# Nanobody substitutions against an archaeal HicB family antitoxin

The target is a type II toxin-antitoxin system HicB family antitoxin from Nitrososphaerota, possibly just one domain of it: MAEKRKFTIRIQKAPEGGYSGQCLELPGAISEGETIKELKKNMTEAIELVLESLEEDAKKYKKMVIEIPN

Starting nanobody, numbered sequentially rather than by an antibody scheme: QVQLQESGGGLVQAGDSLRLSCAASGRTFSDYRMGWFRQAPGKEREFVAASFVGTYYADSVKGRFTISRNNAKNTVYLQMNSLKPEDTAVYYCVAVNRKRGYAAYLPRAYDYWGQGTQVTVSS

Structure prediction before any mutation:
Amino acid sequence: MAEKRKFTIRIQKAPEGGYSGQCLELPGAISEGETIKELKKNMTEAIELVLESLEEDAKKYKKMVIEIPN
Amino acid sequence: QVQLQESGGGLVQAGDSLRLSCAASGRTFSDYRMGWFRQAPGKEREFVAASFVGTYYADSVKGRFTISRNNAKNTVYLQMNSLKPEDTAVYYCVAVNRKRGYAAYLPRAYDYWGQGTQVTVSS
Repeated sequence: MAEKRKFTIRIQKAPEGGYSGQCLELPGAISEGETIKELKKNMTEAIELVLESLEEDAKKYKKMVIEIPN
Repeated sequence: QVQLQESGGGLVQAGDSLRLSCAASGRTFSDYRMGWFRQAPGKEREFVAASFVGTYYADSVKGRFTISRNNAKNTVYLQMNSLKPEDTAVYYCVAVNRKRGYAAYLPRAYDYWGQGTQVTVSS
């Protein structure tokens, strides 16, 4: 069973109807939807794209892992 | 399908202003969200601005550049004020269907690209 990660979406009502969202943890992940359900679907796709791009970049560079206490 | 044609580029001096235009044709303009990327010689394409539900800008252009659109003319604009030599690049108009989820900052999130217009800012 895959572990789920949590992401926080700032939601705003669109002037032309519907909603916009921006991921707080990944500011480049942005989308819209006419319903909250559609917005969630589209934001999930946007987050996956950003994570995939970051993973590709990580393969190109020397890396170090730092853990931040809760 | 949508076709994008940029205009308004040119040679200007630091501190000048320019307005880029991008005319869209082929399909209903309201189905698309539009934006601008740029590419300086020897560099990767860089996000500049996007007009989704809200407007989004790269940190390097915030407060200087403004994206806007005119639906009646099927045109998106990029008003560029206080230009700097580092703004020198080919500027591309980009589009994506508004029903999809895309990251605004990633070039591959956009399905349609114009041919580009050159902006050169001399010091």

All structures and binding changes here are computer predictions, with nothing measured at the bench.

## The CDR2 and CDR3 loops

Versus the starting nanobody, the CDR3 mutant Y102->P/R108->K is predicted to bind worse. Neither sequence settles into a reliable position on the target, so contacts can't explain the drop. Proline restricts the loop and removes a backbone NH, but the two substitutions can't be judged separately.

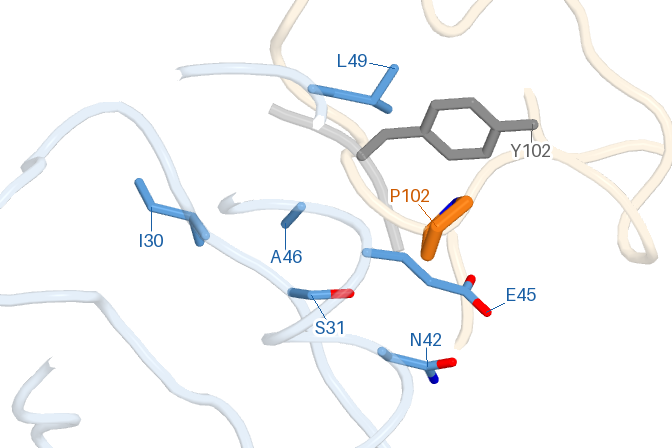
Binder Y102->P with target I30, S31, E45 and L49, showing the old side chain in gray, the new one in orange and target residues in blue. The close-ups each come from a single predicted structure, whose polar contacts are dashed; the text goes by what most predictions agree on, which may be fewer bonds.

Adding V53->R/G101->K to the binder should make binding about the same. This puts positive charge into both CDR2 and CDR3, yet the docking stays uncertain.

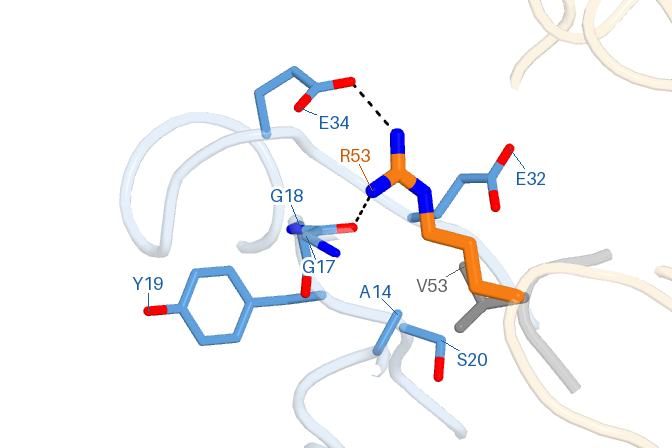
Binder V53->R with target S20, E32 and E34.

Swapped into the starting sequence, Y102->H does not appreciably alter predicted binding. Histidine offers a smaller, more polar ring in CDR3, but neither version has dependable contacts to compare.

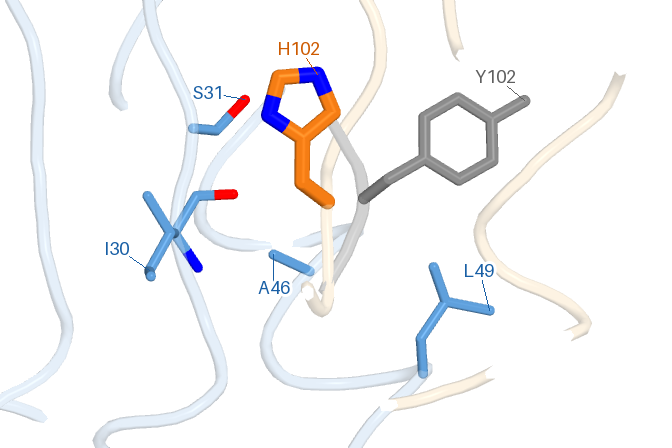
Binder Y102->H with target I30, S31, A46 and L49.

Versus the running best, still the starting sequence, Y56->K/G101->P is predicted to bind worse. CDR2 loses an aromatic ring and CDR3 trades a flexible residue for a rigid one. With the complex poorly defined, either could be responsible.

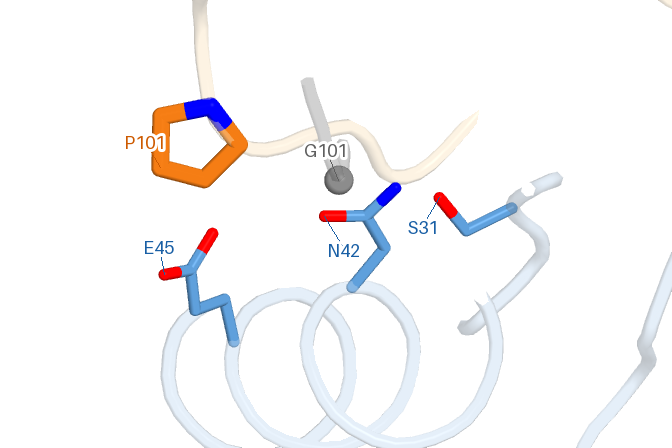
Binder G101->P with target S31, N42 and E45.

Adding G101->K/L106->I, both in CDR3, should make little difference to binding. Again no clear binding mode emerges, so this says little about what either position would tolerate in a docked loop.

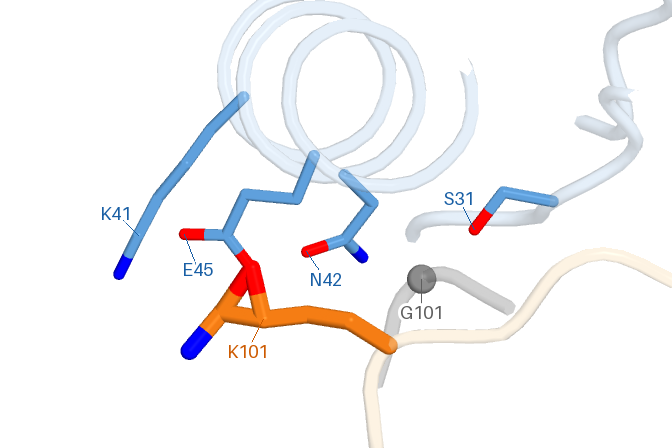
Binder G101->K with target S31, K41, N42 and E45.

Swapped into the running best, K99->Y/Y102->H boosts predicted binding, and both substitutions are carried forward. A defined complex now appears. Binder Y99 lies against target E32, G33 and E34 and makes a backbone hydrogen bond with target N42. Binder H102 rests on target I30, and their backbones hydrogen-bond to each other.

Since Y102->H alone changed little, the tyrosine at 99 seems to make the difference, though it may need the histidine alongside it. Target G33 has no side chain, which plausibly leaves room for a flat ring to lie close to the strand.

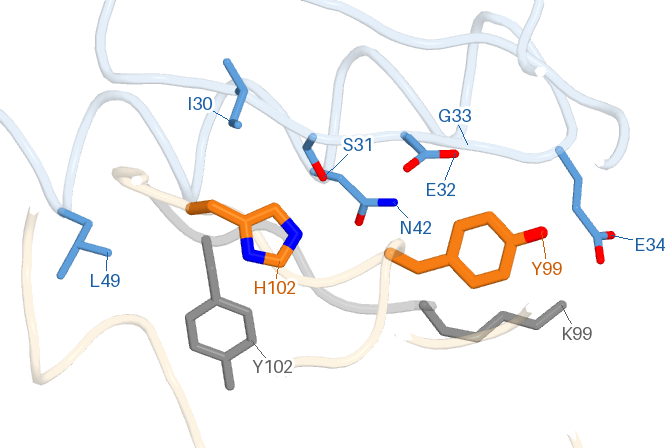
Binder K99->Y/Y102->H with target I30, E32, G33, E34 and N42.

## Along the target's I30–E34 strand

Versus the new running best, H102->Y/Y105->R is expected to bind worse. Binder H102 had been paired with target I30, and binder Y105 had covered target G28, but the mutant has no well-defined placement. Either the larger ring at 102 or the loss of the ring at 105 could account for that.

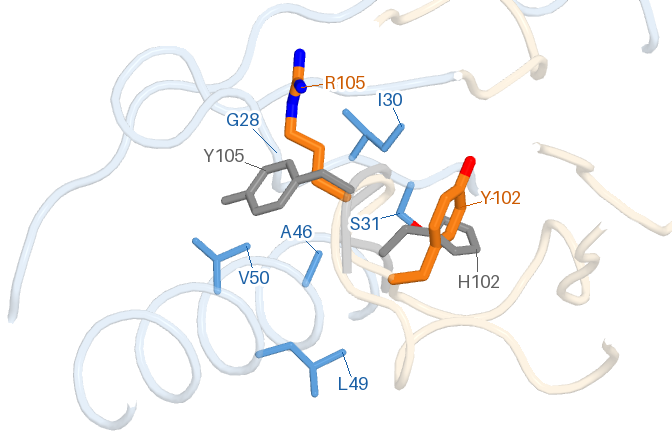
Binder H102->Y/Y105->R with target G28, I30, L49 and V50.

Adding Y56->R/Y99->K should make binding weaker. This removes the CDR2 ring touching target I30 and the CDR3 ring lying over E32–E34, and the docking becomes uncertain. The blame can't be divided, but two positive charges apparently don't make up for those rings, even with target glutamates nearby.

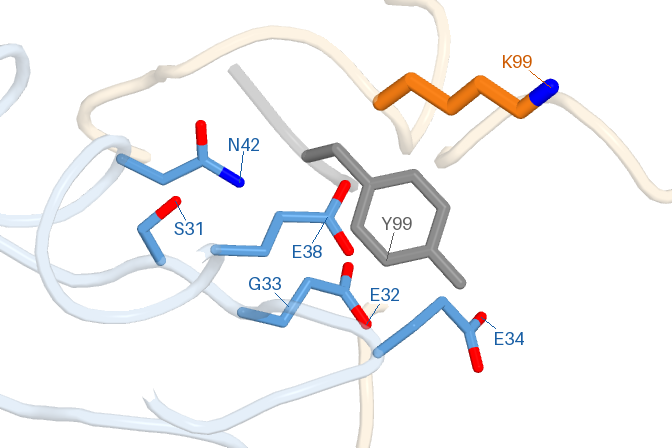
Binder Y99->K with target E32, G33, E34, E38 and N42.

Swapped in alone, H102->F impairs predicted binding. Phenylalanine could in principle make the same backbone bond to target I30, yet the complex loses its definition. The side chain therefore matters, and histidine's smaller size or its polarity may suit this spot better than a greasy six-membered ring.

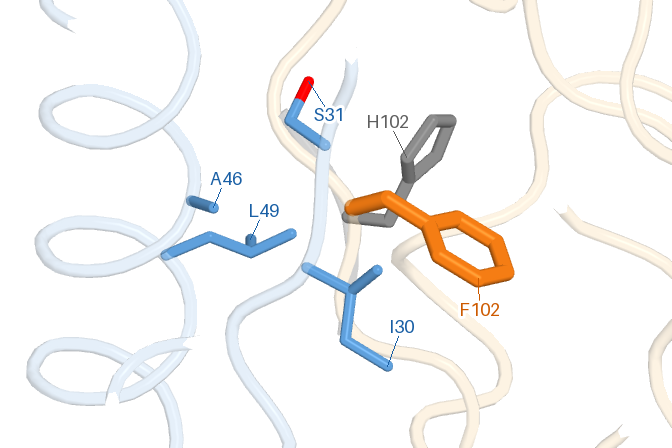
Binder H102->F with target I30, S31, A46 and L49.

Versus the running best, F52->W/G101->A is predicted to bind worse. Binder F52, in CDR2, had leaned on target I30, while binder G101 had made a backbone hydrogen bond with target E45 in the helix. Both substitutions add bulk, and the mutant can't be placed reliably. Crowding at either site is possible.

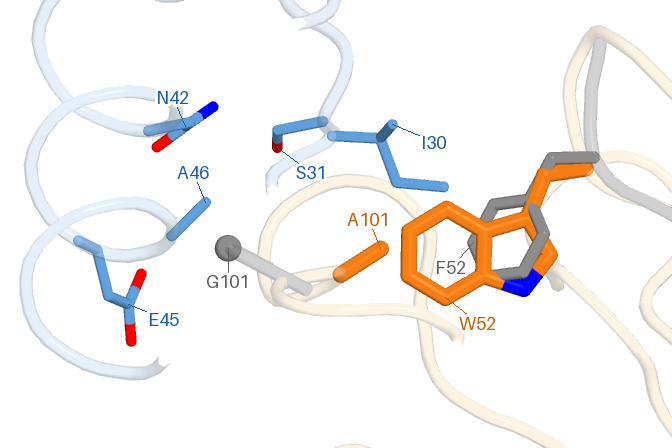
Binder F52->W/G101->A laid onto the earlier design's pose, with target I30, S31, N42 and E45.

Adding R33->M/H102->I should make binding much weaker. Binder R33, in CDR1, had formed salt bridges with target E16 and E32, which neutral methionine cannot do. At the same time, a branched aliphatic side chain replaces the histidine on target I30. No convincing complex remains, and both changes could contribute.

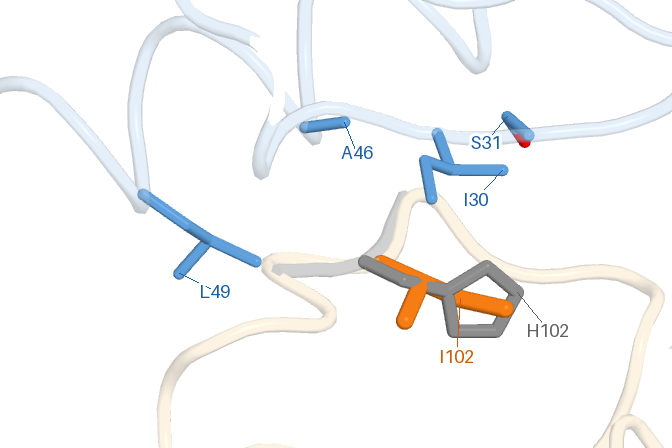
Binder H102->I with target I30, S31, A46 and L49.

Swapped into the running best, Y99->P severely impairs predicted binding. The ring that covered target E32–E34 is gone, along with any clear docking. Proline also constrains the backbone and lacks an NH, so it may disturb the hydrogen bond with target N42 as well.

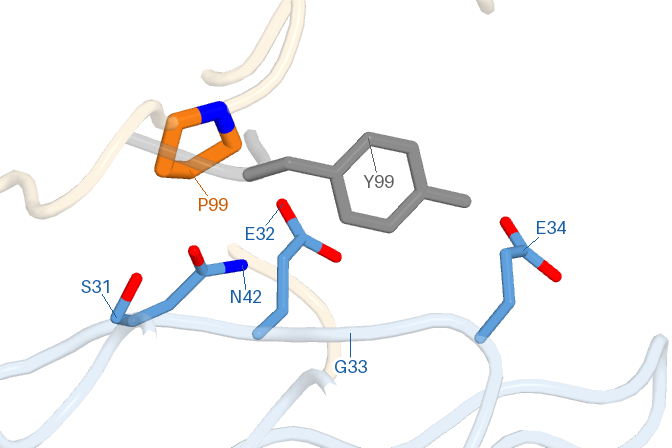
Binder Y99->P with target E32, G33, E34 and N42.

## CDR3 between target G28 and the helix

Versus the running best, A104->V is predicted to bind better, and it is kept. Binder A104 had only a backbone-to-backbone hydrogen bond with target G28. Valine preserves that bond and adds close contact with G28 and I30, so its extra methyl groups probably fill space that alanine left empty. Elsewhere, binder V53 picks up target E32, while binder R108 comes away from target L49.

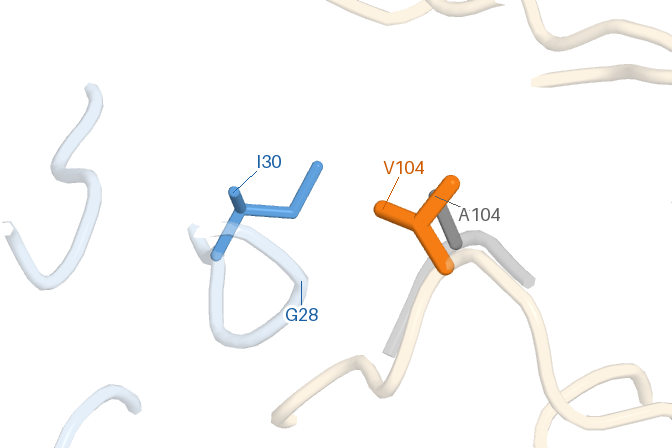
Binder A104->V with target G28 and I30.

Adding Y99->D to this new running best should make binding much weaker. Tyrosine's contacts with target E32–E34 and N42 give way to an ill-defined complex. Aspartate is too short to cover the same surface, and it would put a negative charge beside the target's glutamates.

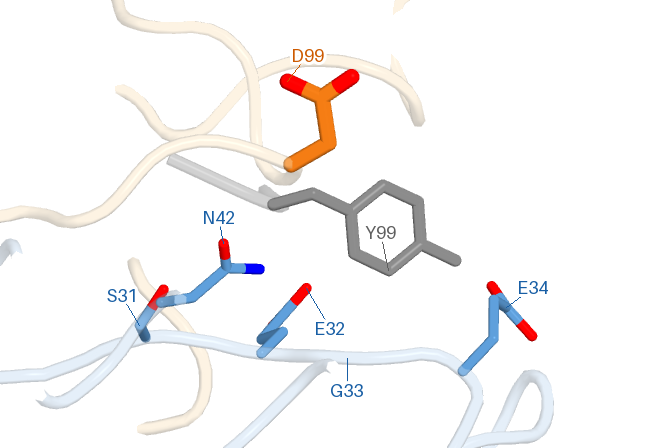
Binder Y99->D with target E32, G33, E34 and N42.

Swapped into the running best, G101->Y/H102->D sharply impairs predicted binding. These neighbors had linked the binder to target E45 and I30 respectively, and the mutant has no trustworthy placement. A large ring may not fit where glycine approaches the helix, and a carboxylate is a poor partner for I30, but this pair doesn't separate those effects.

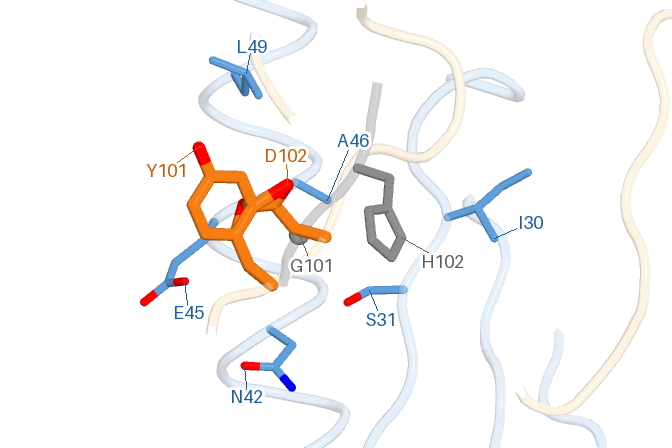
Binder G101->Y/H102->D with target I30, N42, E45 and L49.

Versus the running best, Y99->E is expected to bind far worse. Glutamate reaches farther than aspartate, yet the defined arrangement over target E32–E34 again disappears. Charge repulsion may contribute, but neutral proline also did badly here. The simplest explanation covering every replacement is loss of the broad aromatic surface.

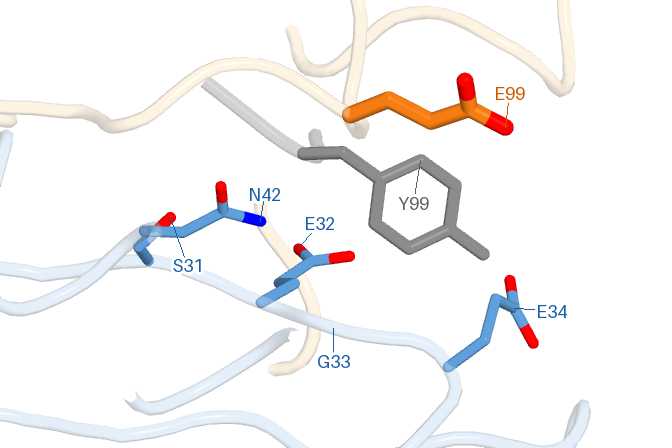
Binder Y99->E with target E32, G33, E34 and N42.

## Target I30 and the helix around L49

Adding F52->W/A109->L should make binding weaker. This mutant does stay docked, and locally both substitutions gain contact. Binder W52 reaches target S31 as well as I30, and binder L109 sits firmly against target L49, which alanine only grazed.

The costs show up elsewhere. Binder V53 leaves target E32, binder R100 loses its salt bridge with E45, and binder A103 comes off L49. The larger side chains may nudge the nanobody out of register. Both mutants containing W52 fare worse, though each carries a second substitution.

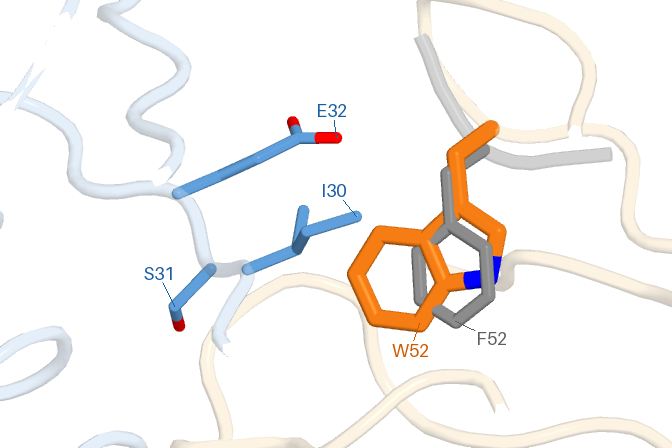
Binder F52->W with target I30, S31 and E32.

Swapped into the running best, L106->Y/P107->G boosts predicted binding, and both substitutions are retained. Binder Y106 lies on target S53, as leucine did, and position 107 has no consistent target contact before or after.

The contact changes are elsewhere. Binder framework residue E44 gains a salt bridge with target K60, binder A103 meets V50, and binder Y105 reaches P27. Meanwhile, binder V53 leaves target A14 and P15, and binder R98 loses its hydrogen bond to the G17 backbone. A more flexible loop or the new ring may let the nanobody settle toward the helix, but neither substitution is tested alone.

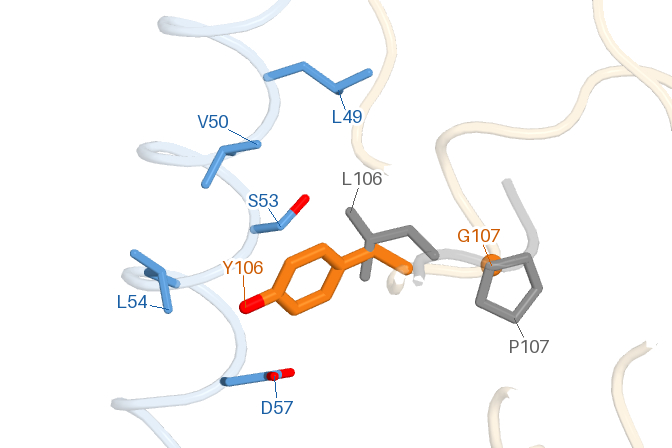
Binder L106->Y/P107->G with target L49, V50, S53, L54 and D57.

## The whole interface

The best design overall carries K99->Y/Y102->H/A104->V/L106->Y/P107->G. It is predicted to bind far better than the starting nanobody, although confidence in its modelled interface is only moderate.

Final sequence: QVQLQESGGGLVQAGDSLRLSCAASGRTFSDYRMGWFRQAPGKEREFVAASFVGTYYADSVKGRFTISRNNAKNTVYLQMNSLKPEDTAVYYCVAVNRYRGHAVYYGRAYDYWGQGTQVTVSS

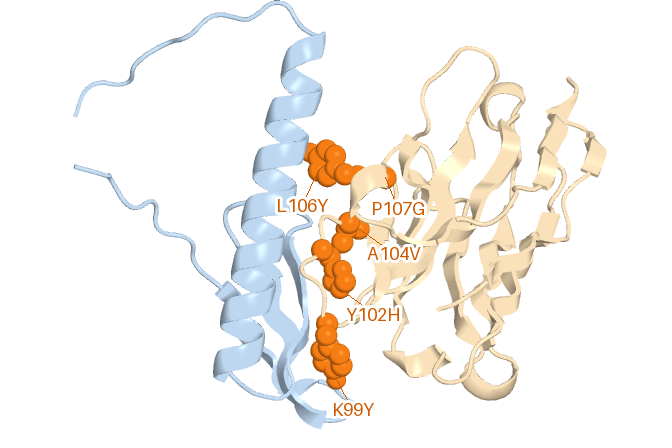
The whole final complex, with the target in pale blue, the binder in pale orange and side chains that differ from the start as orange spheres.

The predictions favor a CDR3 that follows the target's G28–E34 stretch, backbone to backbone at G28 and I30, while also touching the neighboring helix. The clearest side-chain preferences in the binder are tyrosine at 99 over target G33, histidine rather than phenylalanine at 102, and valine rather than alanine at 104. Binder F52 and Y56 add aromatic contact around target I30, and Y105 covers P27 and G28.

Along the helix, the favored design keeps small residues at binder 101, 103 and 109, with Y106 on target S53 and glycine following it. Charges are complementary: binder R33 pairs with target E32, R98 with E16 and E32, R100 with E45, R108 with E52 and E56, and E44 with K60. These pairings come from the modelled structure, and none is tested in isolation.

The predictions argue most strongly against acidic residues or proline at binder 99. On evidence from paired substitutions only, they also discourage removing R33, Y56 or Y105, putting isoleucine or aspartate at 102, and enlarging 52, 101 or 109. Extra bulk appears to pay off only where it leaves the rest of the interface well seated.